The target is the insertion element IS150 protein InsJ-like helix-turn-helix domain-containing protein.

Target sequence: MPQARLPFFPEEIELINTYIGVQKKNGIIYYFNGMMPVFQHPEEDFSSFRLFTSQLVVNGNVKQVDIVRAFDVSPVSVKRWVKKYREKGAWAFFY

Starting nanobody, numbered sequentially along the chain: QVQLQESGGGLVQPGGSLRLSCTASESIGSIKNMGWYRQISGKERELVARIFIKFSLADYSDSVKGRFTITRDNTKNTVYLQMNSLKRGDTAVYYCNAQATISGEVQNIWGQGTQVTVSS

Backbone model:
């Protein structure tokens, strides 16, 4: 079988998995599906980080282990964030 | 042997500023994140600010957001906490923390603590 065509990404991307990438520029974290920007947040906005990465897991775009590897965060923390998101939705990480 | 070398702290008037620093010993191994917790007298230790090394993601407690800034010196395993617009409620012992992989396990390393007192 011919290999499926892999998405192209911007330069200096780090992969969360085959389809989702991340990069930091000028204090902003940018998320990409191939060449398509899909989300961004400031580096100090940890709530948005937890929200978006939990959405990616719950929607089936990435596995929890992909977040652990890409961001060097603990598996226990990622599991807890995803659980909170499933229970409370977008408000899990904001007041 | 000291694994986290803390400095800074002291007495300051309300509205003043202090800068804390914390340097991790190279013997600690692979550090995943560093930051500060504080213990206000009569309360449990609480997060102040933490930086995850890989993407420099910075997490702040709501009580300090906009007033405190955590930064990292990539070349020295050192983090700094710039504390501006200090309030009497910021009086606490501030503890540096590092989470590191040691012998294949993630462990918490704590500093000895630095007193910050905001008083006129």

All structures and effects described here are model predictions, and none has been tested by experiment.

## Phenylalanine at 57

What is the predicted effect on binding of phenylalanine in place of the binder's Leu57? None. In the CDR2 loop, leucine rests against the target's Ile29, Glu43 and Phe49. The ring trades Glu43 for Phe46 and Phe71, while the binder's Phe55 loses target Val22 and its Asp62 gains a salt bridge to target Lys84. These changes apparently balance, and the starting design remains the reference.

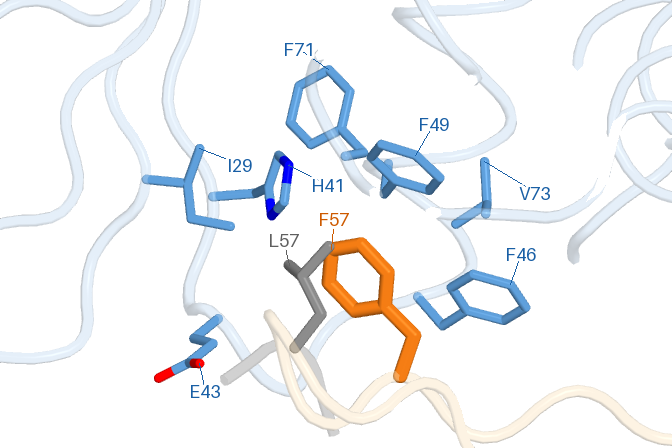
Phenylalanine (orange) replaces Leu57 (gray) among target residues (blue) including Ile29, Phe46, Phe49 and Phe71. Only one of the repeated predictions is pictured each time, with dashes for its possible hydrogen bonds; the text counts only contacts that most of the models share.

## Aspartate at 54

Might a variant with aspartate in place of Lys54 be expected to bind more poorly? Yes, poorer binding is expected. This CDR2 lysine forms a salt bridge with the target's Glu14, hydrogen-bonds to the backbone of Arg69 and Ala70, and lies against Ala70, Phe71 and Asp72. The variant has no reliable pose, plausibly because a short, negative side chain cannot serve these partners.

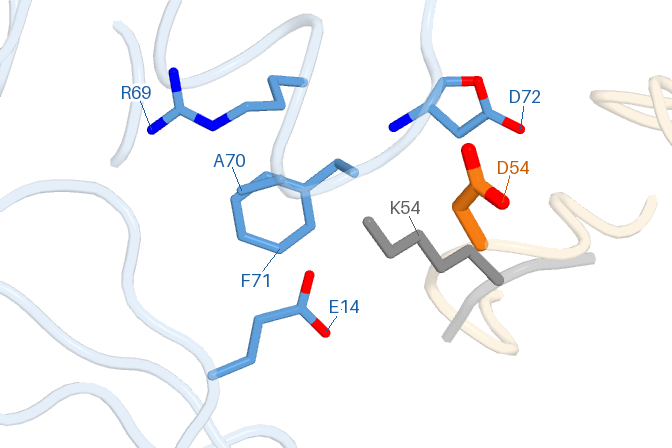
Aspartate replaces Lys54 near target Glu14, Arg69 and Ala70, overlaid on the reference pose.

## Proline at 54

Is proline in place of Lys54 predicted to be deleterious to binding? Yes, it is. Again no dependable complex emerges. Proline carries no charge, so repulsion cannot explain both results here. The likelier common cause is the loss of lysine's long reach and positive tip.

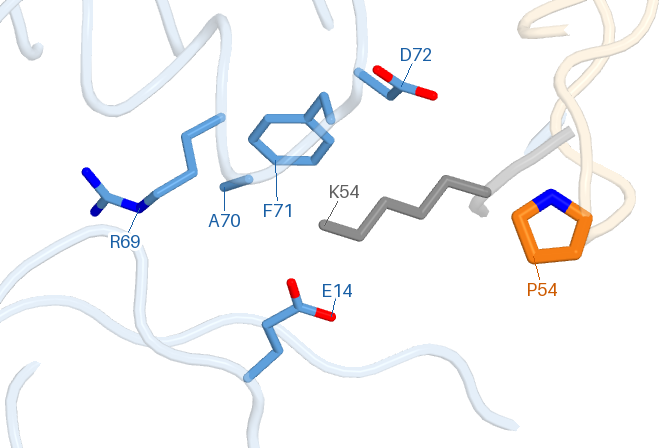
Proline replaces Lys54 near target Glu14, Ala70 and Phe71, overlaid on the reference pose.

## Valine at 52

Would you expect valine in place of Phe52 to loosen the binder's hold? Yes, the predicted hold loosens. The CDR2 ring sits against the target's Phe46 and Val73, whereas the variant finds no clear placement. Valine is also hydrophobic, but probably too short to span them.

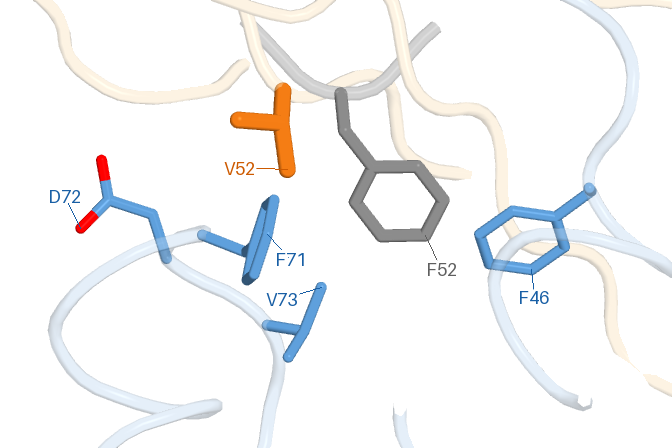
Valine replaces Phe52 beside target Phe46 and Val73.

## Arginine at 59

What verdict describes predicted binding with arginine in place of Asp59? Decline. The CDR2 aspartate lies against the target's Phe46, and with arginine the pose becomes uncertain. Added bulk or reversed charge near the target's Arg50 could be responsible.

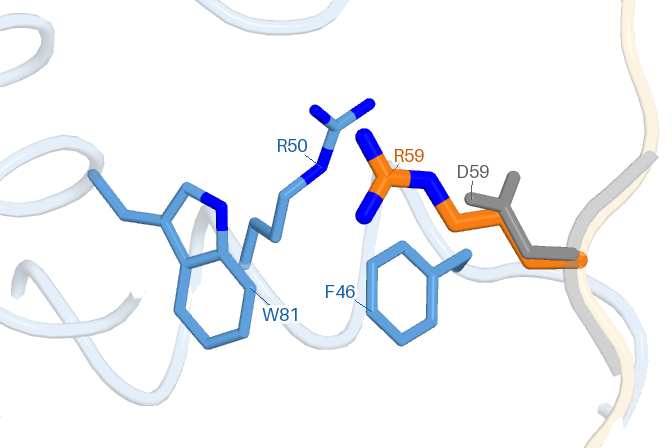
Arginine replaces Asp59 near target Phe46, Arg50 and Trp81, overlaid on the reference pose.

## Tyrosine at 59

Might tyrosine in place of Asp59 weaken binding? Yes, weaker binding is predicted. A ring could in principle stack on the target's Phe46, yet no convincing pose results. Tyrosine and arginine both add size and remove a negative charge, and either change may matter.

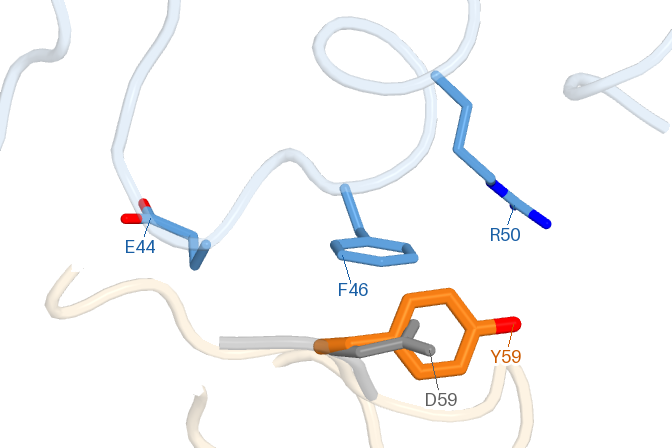
Tyrosine replaces Asp59 near target Glu44, Phe46 and Arg50, overlaid on the reference pose.

## Arginine at 57

Does arginine in place of Leu57 harm binding? Yes, it is computed to be harmful. Although the target's Glu43 offers an opposite charge, the variant cannot be placed with confidence. Leucine's other partners, Ile29 and Phe49, are nonpolar, and burying a charge against them is probably costly.

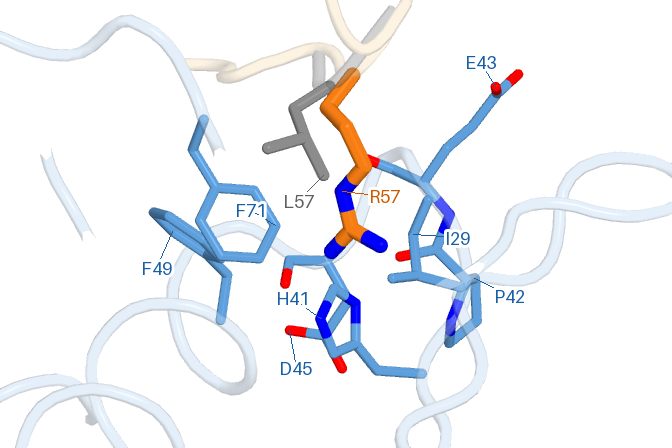
Arginine replaces Leu57 near target Ile29, Glu43 and Phe49, overlaid on the reference pose.

## Arginine at 32, serine at 57

Would you expect arginine in place of Lys32, with serine in place of Leu57, to loosen the hold? Yes, it loosens in the prediction, and no trustworthy pose remains. Lys32, in CDR1, forms a salt bridge with the target's Asp72, which arginine could chemically preserve. Small, polar serine cannot supply leucine's hydrophobic packing, making it the likelier cause, though this variant cannot separate the two.

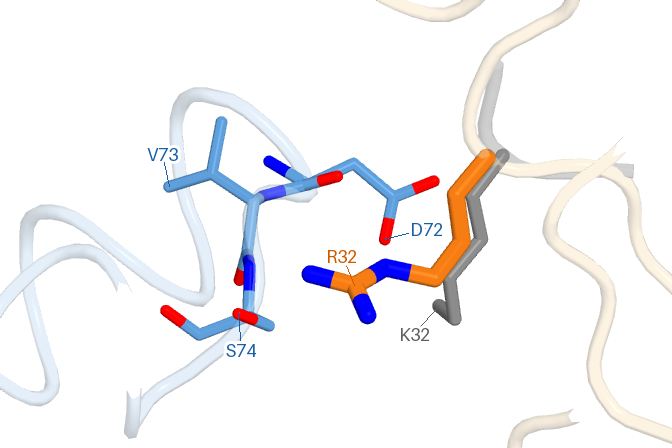
Arginine replaces Lys32 near target Asp72, Val73 and Ser74, overlaid on the reference pose.

## Glycine at 56

What is the predicted consequence of glycine in place of Ser56? Improvement, and by a wide margin. Serine, in CDR2, hydrogen-bonds to the target's Lys24, while glycine only grazes Lys24 and Glu43, so the contacts do not explain the gain. Glycine permits backbone angles that other residues disfavor, which may help the loop seat the neighboring Phe55 and Leu57. This variant becomes the reference.

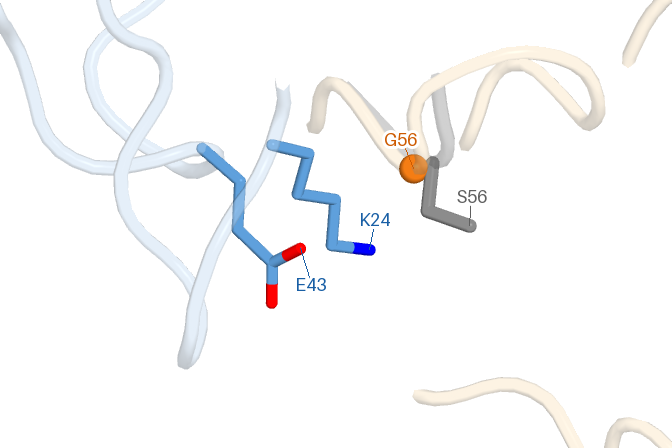
Glycine replaces Ser56 near target Lys24 and Glu43.

## Phenylalanine at 59

Might phenylalanine in place of Asp59 be expected to bind more poorly than the new reference? Yes, far poorer binding is expected. Aspartate's contact with the target's Phe46 gives way to an unresolved pose. Phenylalanine lacks tyrosine's hydroxyl and fails too, which again points to excess bulk or the missing negative charge.

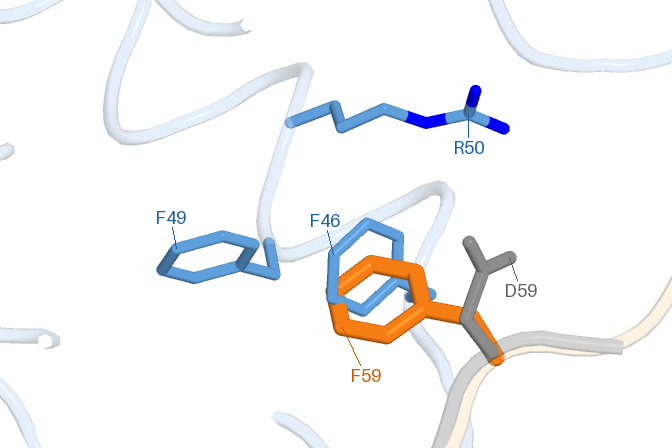
Phenylalanine replaces Asp59 near target Phe46, Phe49 and Arg50, overlaid on the reference pose.

## Valine at 52, with Gly56

Is valine in place of Phe52 deleterious once Gly56 is present? Yes, severely so in the prediction. As before, no reliable complex forms. Whatever glycine contributes, it does not appear to replace the ring's packing against the target's Phe46 and Val73.

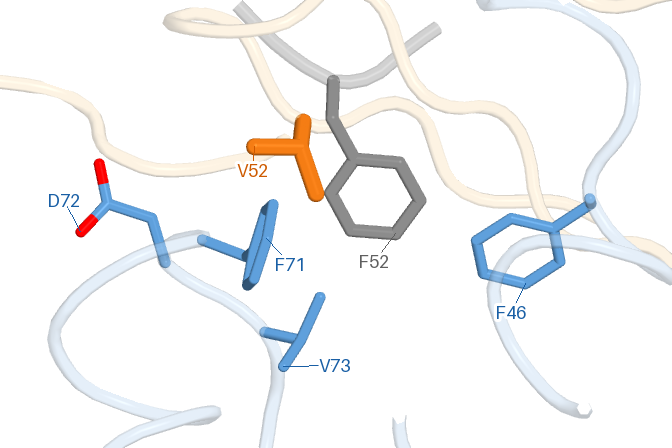
Valine replaces Phe52 near target Phe46, Phe71 and Val73.

## Arginine at 32, isoleucine at 57

Would you expect arginine in place of Lys32, with isoleucine in place of Leu57, to loosen the hold? No, the predicted hold tightens. Arginine retains the salt bridge to the target's Asp72. Isoleucine keeps Phe46 and Phe49 but gives up Ile29 and Glu43.

The binder also shifts. Its Ala58 reaches target Phe46, its Phe55 leans on Lys24, and its Phe52 exchanges Phe46 for Ser74, while its Lys54 loses the Arg69 hydrogen bond and the Ala70 packing. Neither substitution can be credited alone, although arginine's presence here strengthens the earlier suspicion of serine. Both enter the reference.

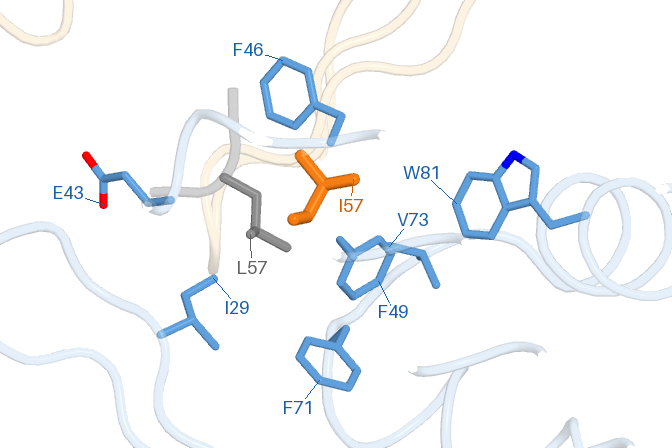
Isoleucine replaces Leu57 near target Ile29, Glu43, Phe46 and Phe49.

## Lysine at 58

Which word sums up the predicted effect of lysine in place of Ala58? Improvement. Alanine, in CDR2, touches only the target's Phe46. Lysine lies along Glu43 and Glu44 and engages Glu43 through both a salt bridge and a backbone-to-backbone hydrogen bond. A long, positive side chain seems well suited to this acidic loop.

The pose adjusts again. The binder's Arg32 packs against target Asp72 and hydrogen-bonds to the Val73 backbone, and its Phe52 returns from Ser74 to Phe46. Its Lys54 and Phe55 stop packing against Asp72 and Lys24, respectively. Lys58 joins the reference.

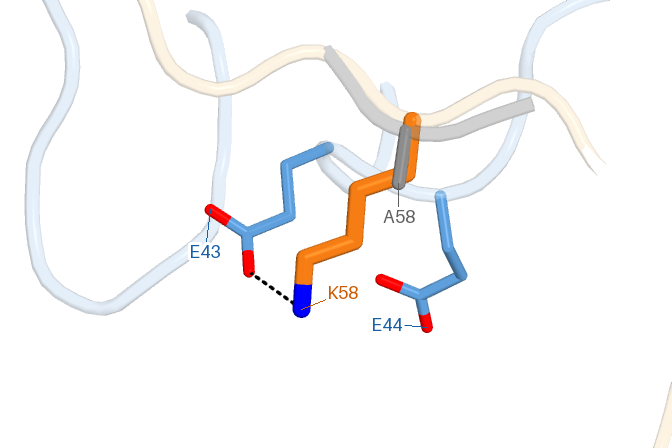
Lysine replaces Ala58 beside target Glu43 and Glu44, with the previous binder overlaid on the new pose.

## Leucine at 57, aspartate at 101

Might leucine in place of Ile57, with aspartate in place of Thr101, bind more poorly? No, binding should be similar by prediction. In the current pose, isoleucine touches the target's Ile29, Phe46, Phe49 and Phe71, and leucine keeps all but Phe71. Thr101, in CDR3, has no lasting target contact, while aspartate brings a like charge near target Asp72. The binder's Lys54 regains its packing on Asp72. The effects may be small or may cancel, and the reference stays.

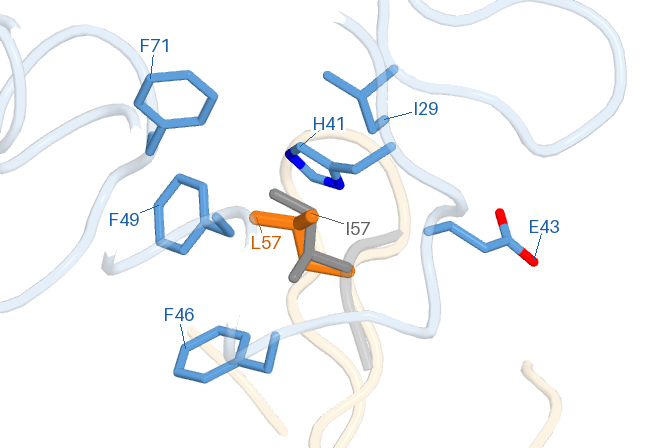
Leucine replaces Ile57 among target Ile29, Phe46, Phe49 and Phe71.

## Proline at 57, valine at 99

Is proline in place of Ile57, with valine in place of Gln99, deleterious? Yes, a large loss of binding is predicted. Position 99, in CDR3, makes no sustained target contact with either residue. Proline touches the same target residues as leucine did, so its packing partners do not explain the drop.

The binder's Phe55 loses its backbone hydrogen bond to target Lys24, and its Arg32 loses the bond to Val73. Its Lys54 gains packing on Asp72 and its Lys58 a salt bridge to Glu44, evidently without compensating. Proline may distort CDR2, but an indirect effect of valine cannot be excluded.

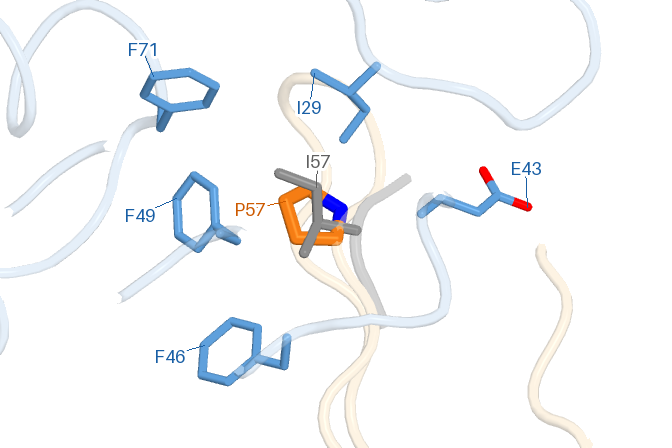
Proline replaces Ile57 near target Ile29, Phe46, Phe49 and Phe71.

## Aspartate at 55

Would you expect aspartate in place of Phe55 to loosen the hold? Yes, the modelled hold loosens greatly. This CDR2 phenylalanine covers the target's Glu14, Val22 and Phe71, and its backbone hydrogen-bonds to Lys24. The variant has no credible pose, probably because it removes a hydrophobic anchor and sets a negative charge beside Glu14.

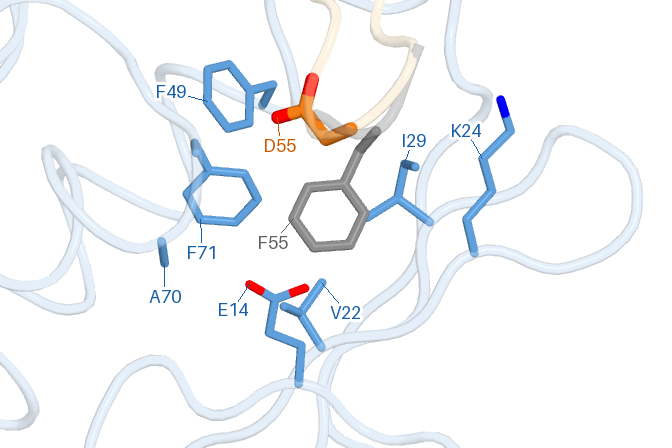
Aspartate replaces Phe55 near target Glu14, Val22, Lys24 and Phe71, overlaid on the reference pose.

## Phenylalanine at 50, arginine at 58

What is predicted for binding with phenylalanine in place of the binder's Arg50 and arginine in place of Lys58? Decline, and a steep one. In CDR2, Arg50 only brushes the target's Phe46, and phenylalanine makes no persistent contact. Arg58 abandons Glu43 and Glu44, instead resting on Phe46 and forming a backbone hydrogen bond with the target's own Arg50.

The binder's Arg32 also loses its bond to target Val73, its Phe55 trades Glu14 for Ile29, and its Ile57 loses Ile29. Leaving the acidic loop is a plausible cause, but either substitution could have triggered it.

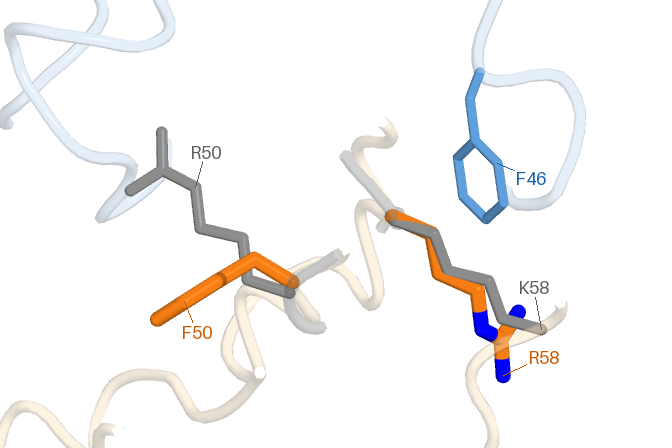
Arginine replaces Lys58 and phenylalanine replaces binder Arg50 near target Phe46, with the reference binder overlaid on the new pose.

## What the predictions favor

The best design overall carries Arg32, Gly56, Ile57 and Lys58. It has a confidently modelled interface and is predicted to bind far better than the starting nanobody.

Final sequence: QVQLQESGGGLVQPGGSLRLSCTASESIGSIRNMGWYRQISGKERELVARIFIKFGIKDYSDSVKGRFTITRDNTKNTVYLQMNSLKRGDTAVYYCNAQATISGEVQNIWGQGTQVTVSS

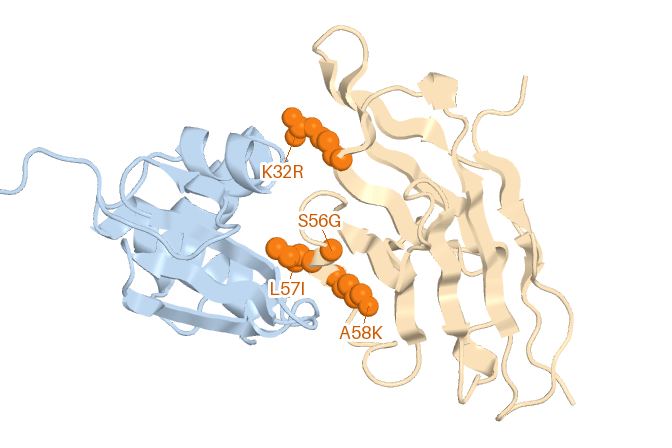
The final complex shows the target in pale blue, the binder in pale orange and the substituted side chains as orange spheres.

The predictions favor a hydrophobic center built from CDR2. The binder's Phe52 covers target Phe46 and Val73, and its Phe55 covers Val22 and Phe71. Position 57 needs a sizeable nonpolar side chain against Ile29, Phe46 and Phe49: isoleucine, leucine and phenylalanine all appear workable. Glycine is preferred to serine at 56.

Around that center, they favor positive side chains facing the target's acids: arginine or lysine at 32 for Asp72, lysine at 54 for Glu14, and lysine at 58 for Glu43. Aspartate is best kept at 59.

They argue against shrinking Phe52, replacing Lys54, or putting aspartate at 55, arginine at 57 or bulky residues at 59. Serine or proline at 57, valine at 99, phenylalanine at 50 and arginine at 58 also warrant caution, though each appears only alongside another substitution.